Minibinder mutants against a DUF721 domain-containing protein

The target is a DUF721 domain-containing protein from Weeksellaceae.

Target sequence: MRKKKREFVASELVKTFAQNHQFEDKLFAFEIKDFLQSLPRSGLQGEIERISIREGSLLLKLRSPLLRHELRMRKSQYLGILQEKYGKEKIAELLIF

Starting binder sequence: SNEEKVESLVAVAANALPYLSKKTQKKVNKVVEKAKADVEAAGPGALGLIPTILADSREALKGLPKKGKLIMNVLRSEAEDILQ

Predicted structure:
Amino acid sequence: MRKKKREFVASELVKTFAQNHQFEDKLFAFEIKDFLQSLPRSGLQGEIERISIREGSLLLKLRSPLLRHELRMRKSQYLGILQEKYGKEKIAELLIF
Amino acid sequence: SNEEKVESLVAVAANALPYLSKKTQKKVNKVVEKAKADVEAAGPGALGLIPTILADSREALKGLPKKGKLIMNVLRSEAEDILQ
């Protein structure tokens, strides 16, 4: 029954594969959150309200309007750091909200 | 419905399975099966199961401290969305 159960759900395997890809992006987003919060003097500890990946863009929602402005001013620096660690193919853009 | 919302949390736990060792998959599968049964039994009261599901998942993921932490973050995020 275990073997038949896995074979029986072929359409669910396709659905699970698509859901696993979405889940993988969520895992990656939280990995990036930990990394950003570990950067010395970033000021991001406790300030990231939401983080997500959408089609190669990292979407970063910040609690503080002042920090949001400061991070936008340094957007190229932070994007460069992220791309150096993870690759340009993984993170093509940084969007700050 | 409340059952459907909590079932979505259980589905997130199940979606973690491909990223886990076989040993940890066995533990998480037990959590998923228990949670499915508990949701069915609780009916409209299923939202009250969310803390138990999170605690059981954390215990099952203890053997994978880095990946387990990330998976728990995804689960907590889903739970927050449900309870909004």
């Amino acid at each position: 029954m275990r073997k038949k159960k896995r074979e029986f759900v072929a359409s669910e395997l396709v659905k699970t594969f698509a859901q696993n890809h979405q889940f993988e992006d969520k895992l990656f987003a939280f990995e990036i959150k930990d990394f950003l919060q570990s950067l010395p003097r970033s000021g991001l500890q406790g300030e990231i309200e939401r983080i997500s990946i959408r089609e190669g863009s990292l979407l970063l929602k910040l609690r503080s309007p002042l920090l949001r402005h400061e991070l936008r001013m340094r957007k190229s620096q932070y994007l460069g750091i992220l791309q150096e660690k993870y690759g340009k193919e993984k993170i093509a853009e940084l969007l700050i909200f | 419905s409340n059952e459907e919302k909590v079932e979505s949390l259980v589905a997130v736990a199940a979606n973690a399975l491909p990223y886990l060792s076989k040993k940890t998959q066995k533990k998480v599968n037990k959590v998923v099966e228990k949670a499915k049964a508990d949701v069915e039994a609780a009916g409209p009261g299923a939202l009250g199961l969310i803390p138990t599901i999170l605690a059981d998942s954390r215990e099952a993921l203890k053997g994978l401290p880095k990946k387990g932490k990330l998976i728990m973050n995804v689960l907590r995020s889903e739970a927050e969305d449900i309870l909004q």

All structures and outcomes here are computed predictions, plausible but untested by experiment.

The starting binder is the first reference, and a mutant with A16V and Y19F ranks far worse. In the reference, A16 in helix 1 rests against target F23, while Y19 covers target F23, E24 and L27. The mutant cannot be placed reliably on the target. Valine may crowd F23, or the tyrosine hydroxyl may be missed.

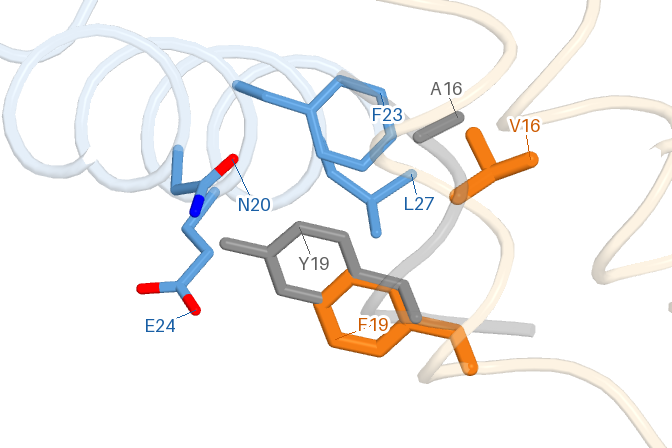
A16V and Y19F beside target N20, F23, E24 and L27, with old side chains gray, new ones orange and target residues blue. Throughout, dashed lines are the polar contacts of just the one model drawn; the text follows the consensus of the predictions, so the two can differ.

With S77P and D81H in helix 4, predicted affinity is lower. Binder S77 originally touches target F30, and D81 forms a salt bridge with target R50. No dependable bound arrangement emerges for the mutant, but proline tends to disrupt helices, and histidine lacks the negative charge that suits arginine.

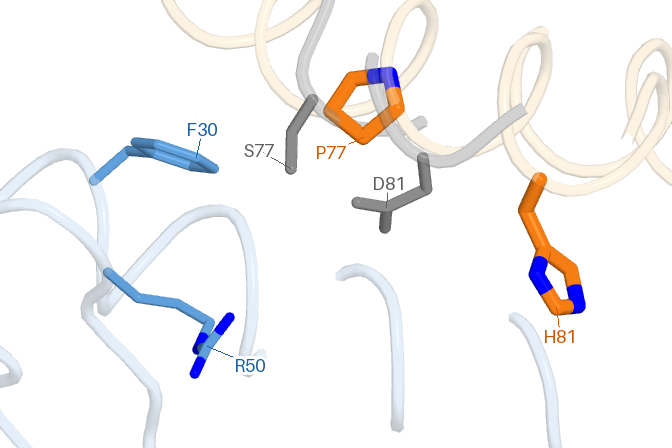
S77P and D81H near target F30 and R50.

A16E with Y19H is expected to hurt greatly. These mutations put a charge beside the ring of target F23 and shrink the side chain covering target F23, E24 and L27. The binding geometry becomes uncertain. Both pairs tried at these positions enlarge residue 16 and remove the tyrosine, so either could be the shared problem.

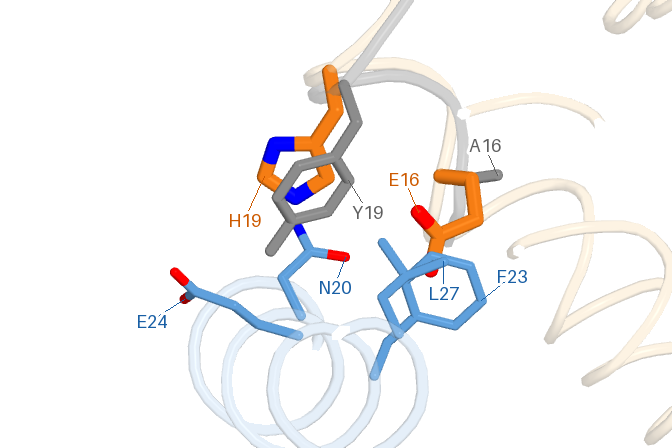
A16E and Y19H, overlaid on the reference pose, with target N20, F23, E24 and L27.

The N73F and D81G mutant ranks worse. Binder N73 lies against target F30 in the reference, and the mutant's placement is too uncertain to show whether phenylalanine does the same. Glycine cannot keep the salt bridge to target R50 and favors helices poorly, which could also contribute.

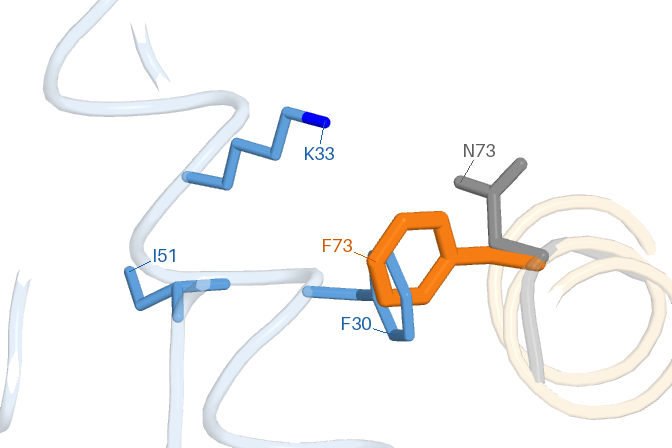
N73F, overlaid on the reference pose, with target F30, K33 and I51.

K66R and S77D together give higher predicted affinity. Neither lysine nor arginine at binder position 66 makes a steady contact. D77 keeps the serine's packing against target F30 and adds salt bridges to target K26 and R50. An acid between these basic residues is the likelier explanation, although the mutations are not tested separately. Both enter the reference.

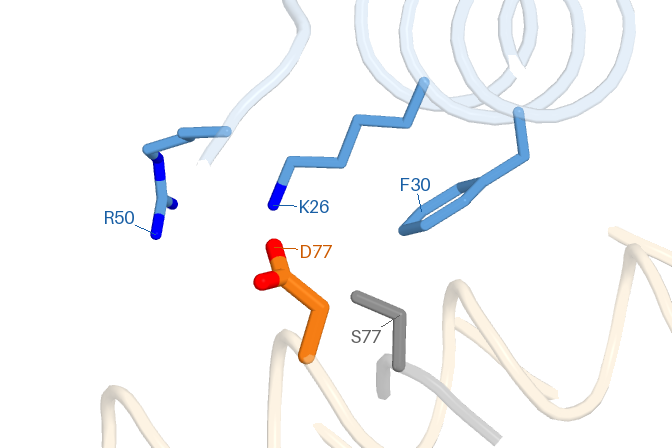
S77D with target K26, F30 and R50.

V12M, in helix 1, is expected to help. Valine reaches only target F23, whereas the longer, flexible methionine also lies against target Q22 and K26. Binder D81 gains a salt bridge to K26 as well. These gains appear to outweigh the loss of the hydrogen bond from Y19 to target E24, and of packing by L70 on target E31 and V74 on target F30. This mutant becomes the reference.

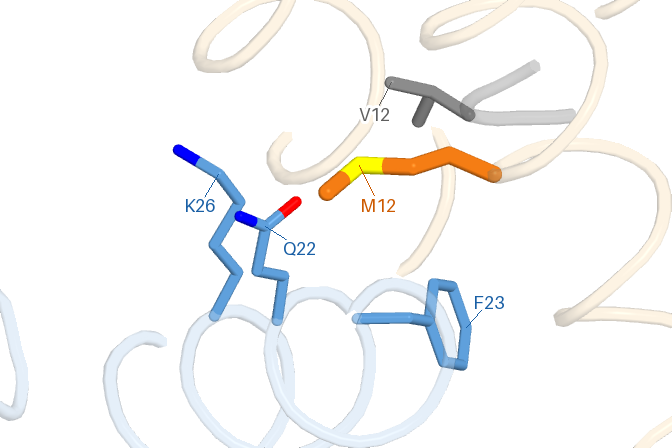
V12M with target Q22, F23 and K26.

N15I leaves predicted affinity about the same. The binder's asparagine hydrogen-bonds to the backbone of target Q19 and touches F23. Isoleucine gives up that bond and packs against target Q19, N20 and F23, apparently an even trade. The reference keeps N15.

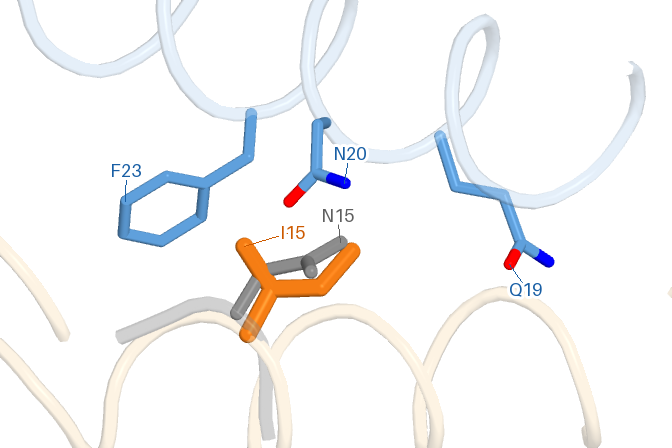
N15I with target Q19, N20 and F23.

Combining N15S and D77S also ranks about level with the reference. S15 hydrogen-bonds to target N20 instead of Q19 and rests against N20 and F23. S77 still touches target F30, but a hydrogen bond to target K26 replaces the salt bridges to K26 and R50. Binder E78 loses its bridge to K26 too. The effects may be small or may cancel, and the mutant is set aside.

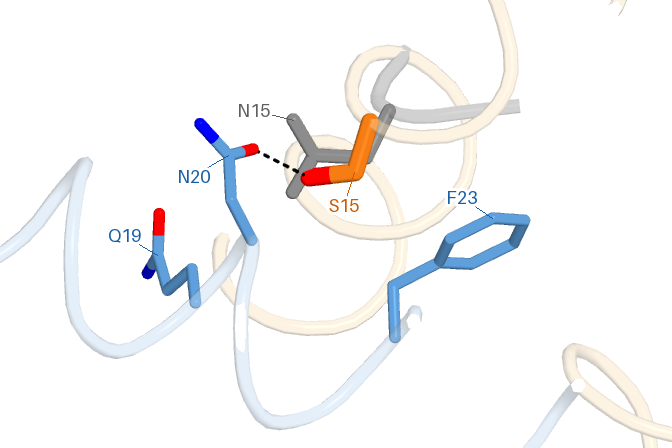
N15S with target Q19, N20 and F23.

Predicted affinity is lower for N73H. Both side chains reach from helix 4 to target F30, so the contacts do not explain the difference. Together with the earlier mutant containing N73F, it hints that a ring fits this position poorly.

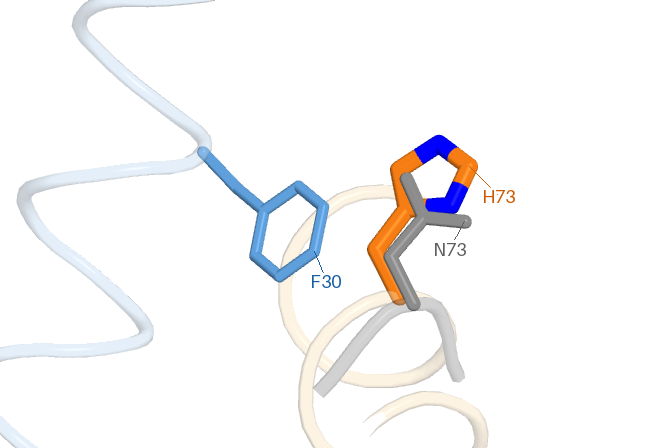
N73H beside target F30.

M12I with P18Y ranks far worse. Isoleucine retains only target F23, giving up the methionine's reach to Q22 and K26. Y18 meets target T16 and N20, where proline had no steady contact. Binder Y19 shifts from target L27 to E24, and K69 gains a salt bridge to target D34, while D77 and D81 lose theirs to K26. The changes in both helices suggest a less favorable seating of the whole binder.

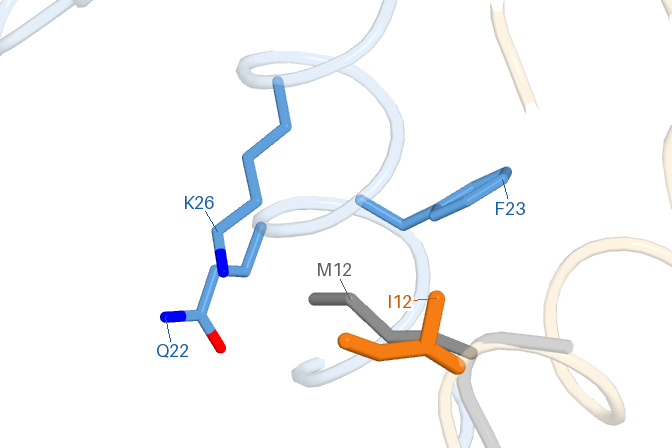
M12I with target Q22, F23 and K26.

N15S paired with E78T ranks better. S15 again exchanges the hydrogen bond to target Q19 for one to N20. T78 only grazes target K26, where glutamate packed and formed a salt bridge. Meanwhile, binder S8 gains a backbone hydrogen bond to target Q19, A11 packs against Q19, and L70 regains target E31. Smaller side chains may let the helices settle more snugly, though neither mutation can take sole credit. Both are carried forward.

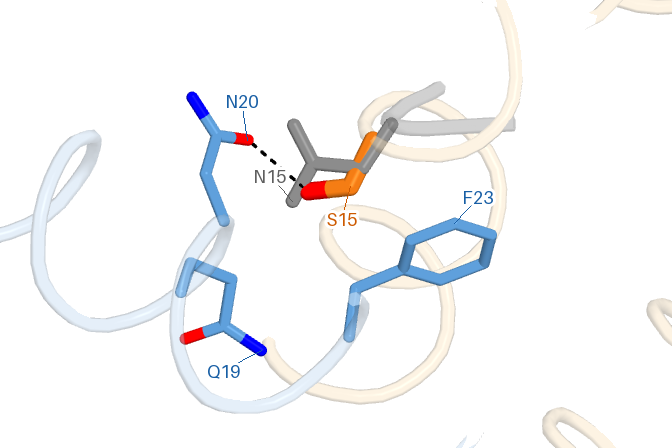
N15S beside target Q19, N20 and F23.

A11H and M12Y together are expected to hurt. H11 adds a hydrogen bond to the alanine's contact with target Q19. Where M12 now touches target Q22 and F23, tyrosine also reaches Q19 and K26 and hydrogen-bonds to Q22. However, binder S8 loses its bond to Q19, and S15 its packing against target N20. The added bulk may prop helix 1 away from the target despite the new contacts.

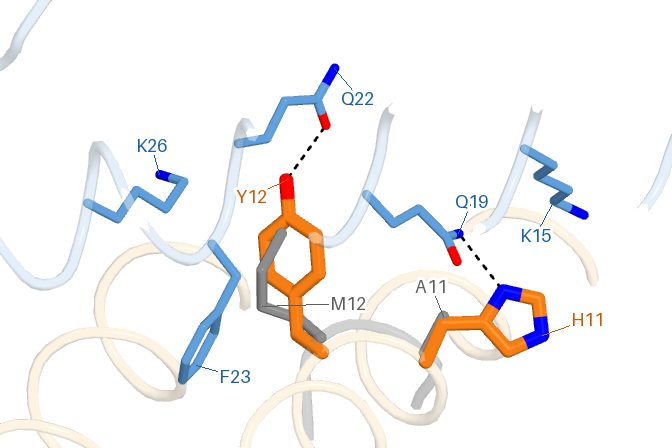
A11H and M12Y with target K15, Q19, Q22, F23 and K26.

L70F alone gives far lower predicted affinity. The leucine in helix 4 sits against target F30 and E31, and phenylalanine keeps both while extending to D34. Over in helix 1, the bond from S8 to target Q19 and the packing of S15 on target N20 disappear. A rigid ring may fit badly beside these acidic residues and tilt the binder.

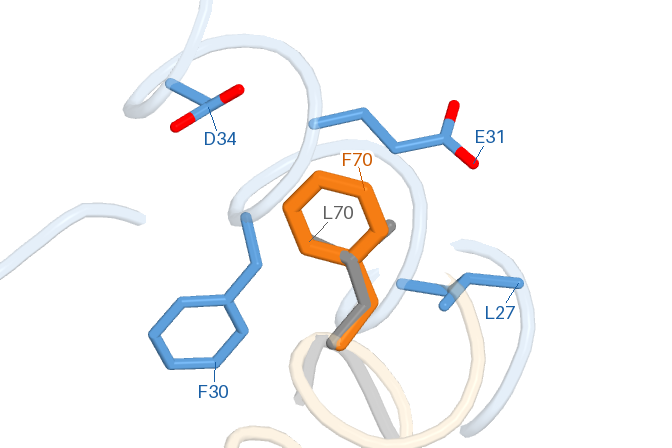
L70F with target L27, F30, E31 and D34.

The L70V and N73V mutant ranks far worse. Both original residues touch target F30, with L70 also reaching E31, but the mutant has no reliably modelled position. Valine is short, branches close to the backbone and favors helices less than leucine, so two of them may cover F30 poorly.

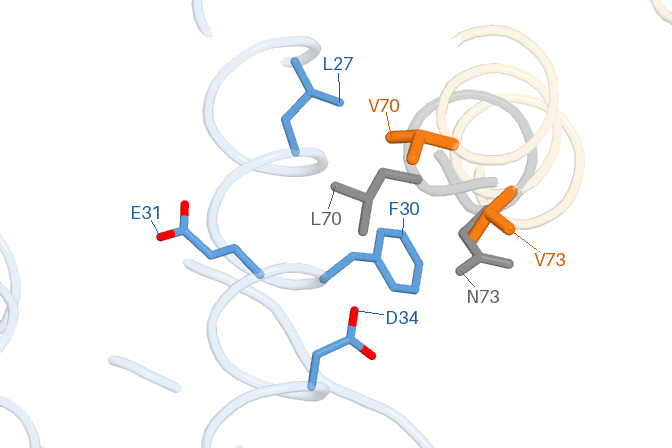
L70V and N73V with target L27, F30, E31 and D34.

For I71V with V74I, predicted affinity is lower. Binder I71 brushes target F23 and L27, and valine brushes only F23. I74 adds target F30 to the original contacts with F23, K26 and L27. Binder L70 moves from target E31 to L27 and E80 meets target R50, while S8 loses its bond to Q19 and S15 its packing on N20. Extra bulk at this central position may displace its neighbors.

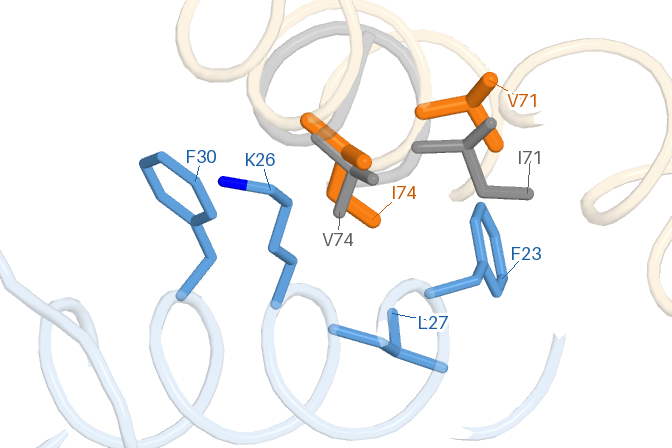
I71V and V74I with target F23, K26, L27 and F30.

M12L with R66N is expected to hurt greatly. Leucine touches target Q22 and F23 just as methionine does, and binder residue 66 only skims target D34 in either form. The contacts leave this large drop unexplained, and either the altered shape or the lost positive charge could matter.

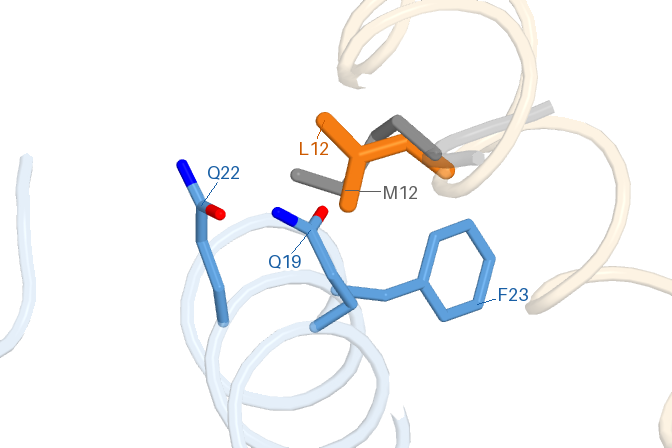
M12L with target Q19, Q22 and F23.

The best design overall carries V12M, N15S, K66R, S77D and E78T. It ranks far better than the starting binder, and its interface is predicted with confidence.

Final binder sequence: SNEEKVESLVAMAASALPYLSKKTQKKVNKVVEKAKADVEAAGPGALGLIPTILADSREALKGLPRKGKLIMNVLRDTAEDILQ

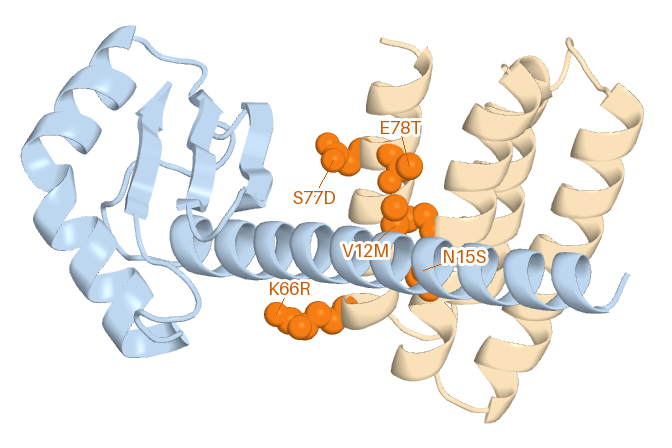
The final complex, with the target pale blue, the binder pale orange and side chains that differ from the start shown as orange spheres.

The predictions favor a binder that covers the target's hydrophobic F23, L27 and F30 with closely fitted side chains and offers acids to its K26 and R50. On binder helix 1, that means a flexible methionine at 12, the only gain traced to a single mutation, along with small residues at 11 and 16 and tyrosine at 19. Position 15 is more tolerant, with serine supplying a hydrogen bond to target N20. On helix 4, the preferred set is L70 and N73 against target F30, V74 against F23 and L27, and aspartates at 77 and 81 for the salt bridges. An acid at 78 appears dispensable.

The predictions disfavor phenylalanine at binder position 70 and histidine at 73. Paired mutations also argue, less directly, against replacing M12 or Y19, enlarging residues 11, 16 or 74, and putting proline or glycine near the end of helix 4. Several bulkier side chains reach more of the target in mutants that still rank worse, so a fit that keeps both helices seated appears to matter more than added contact.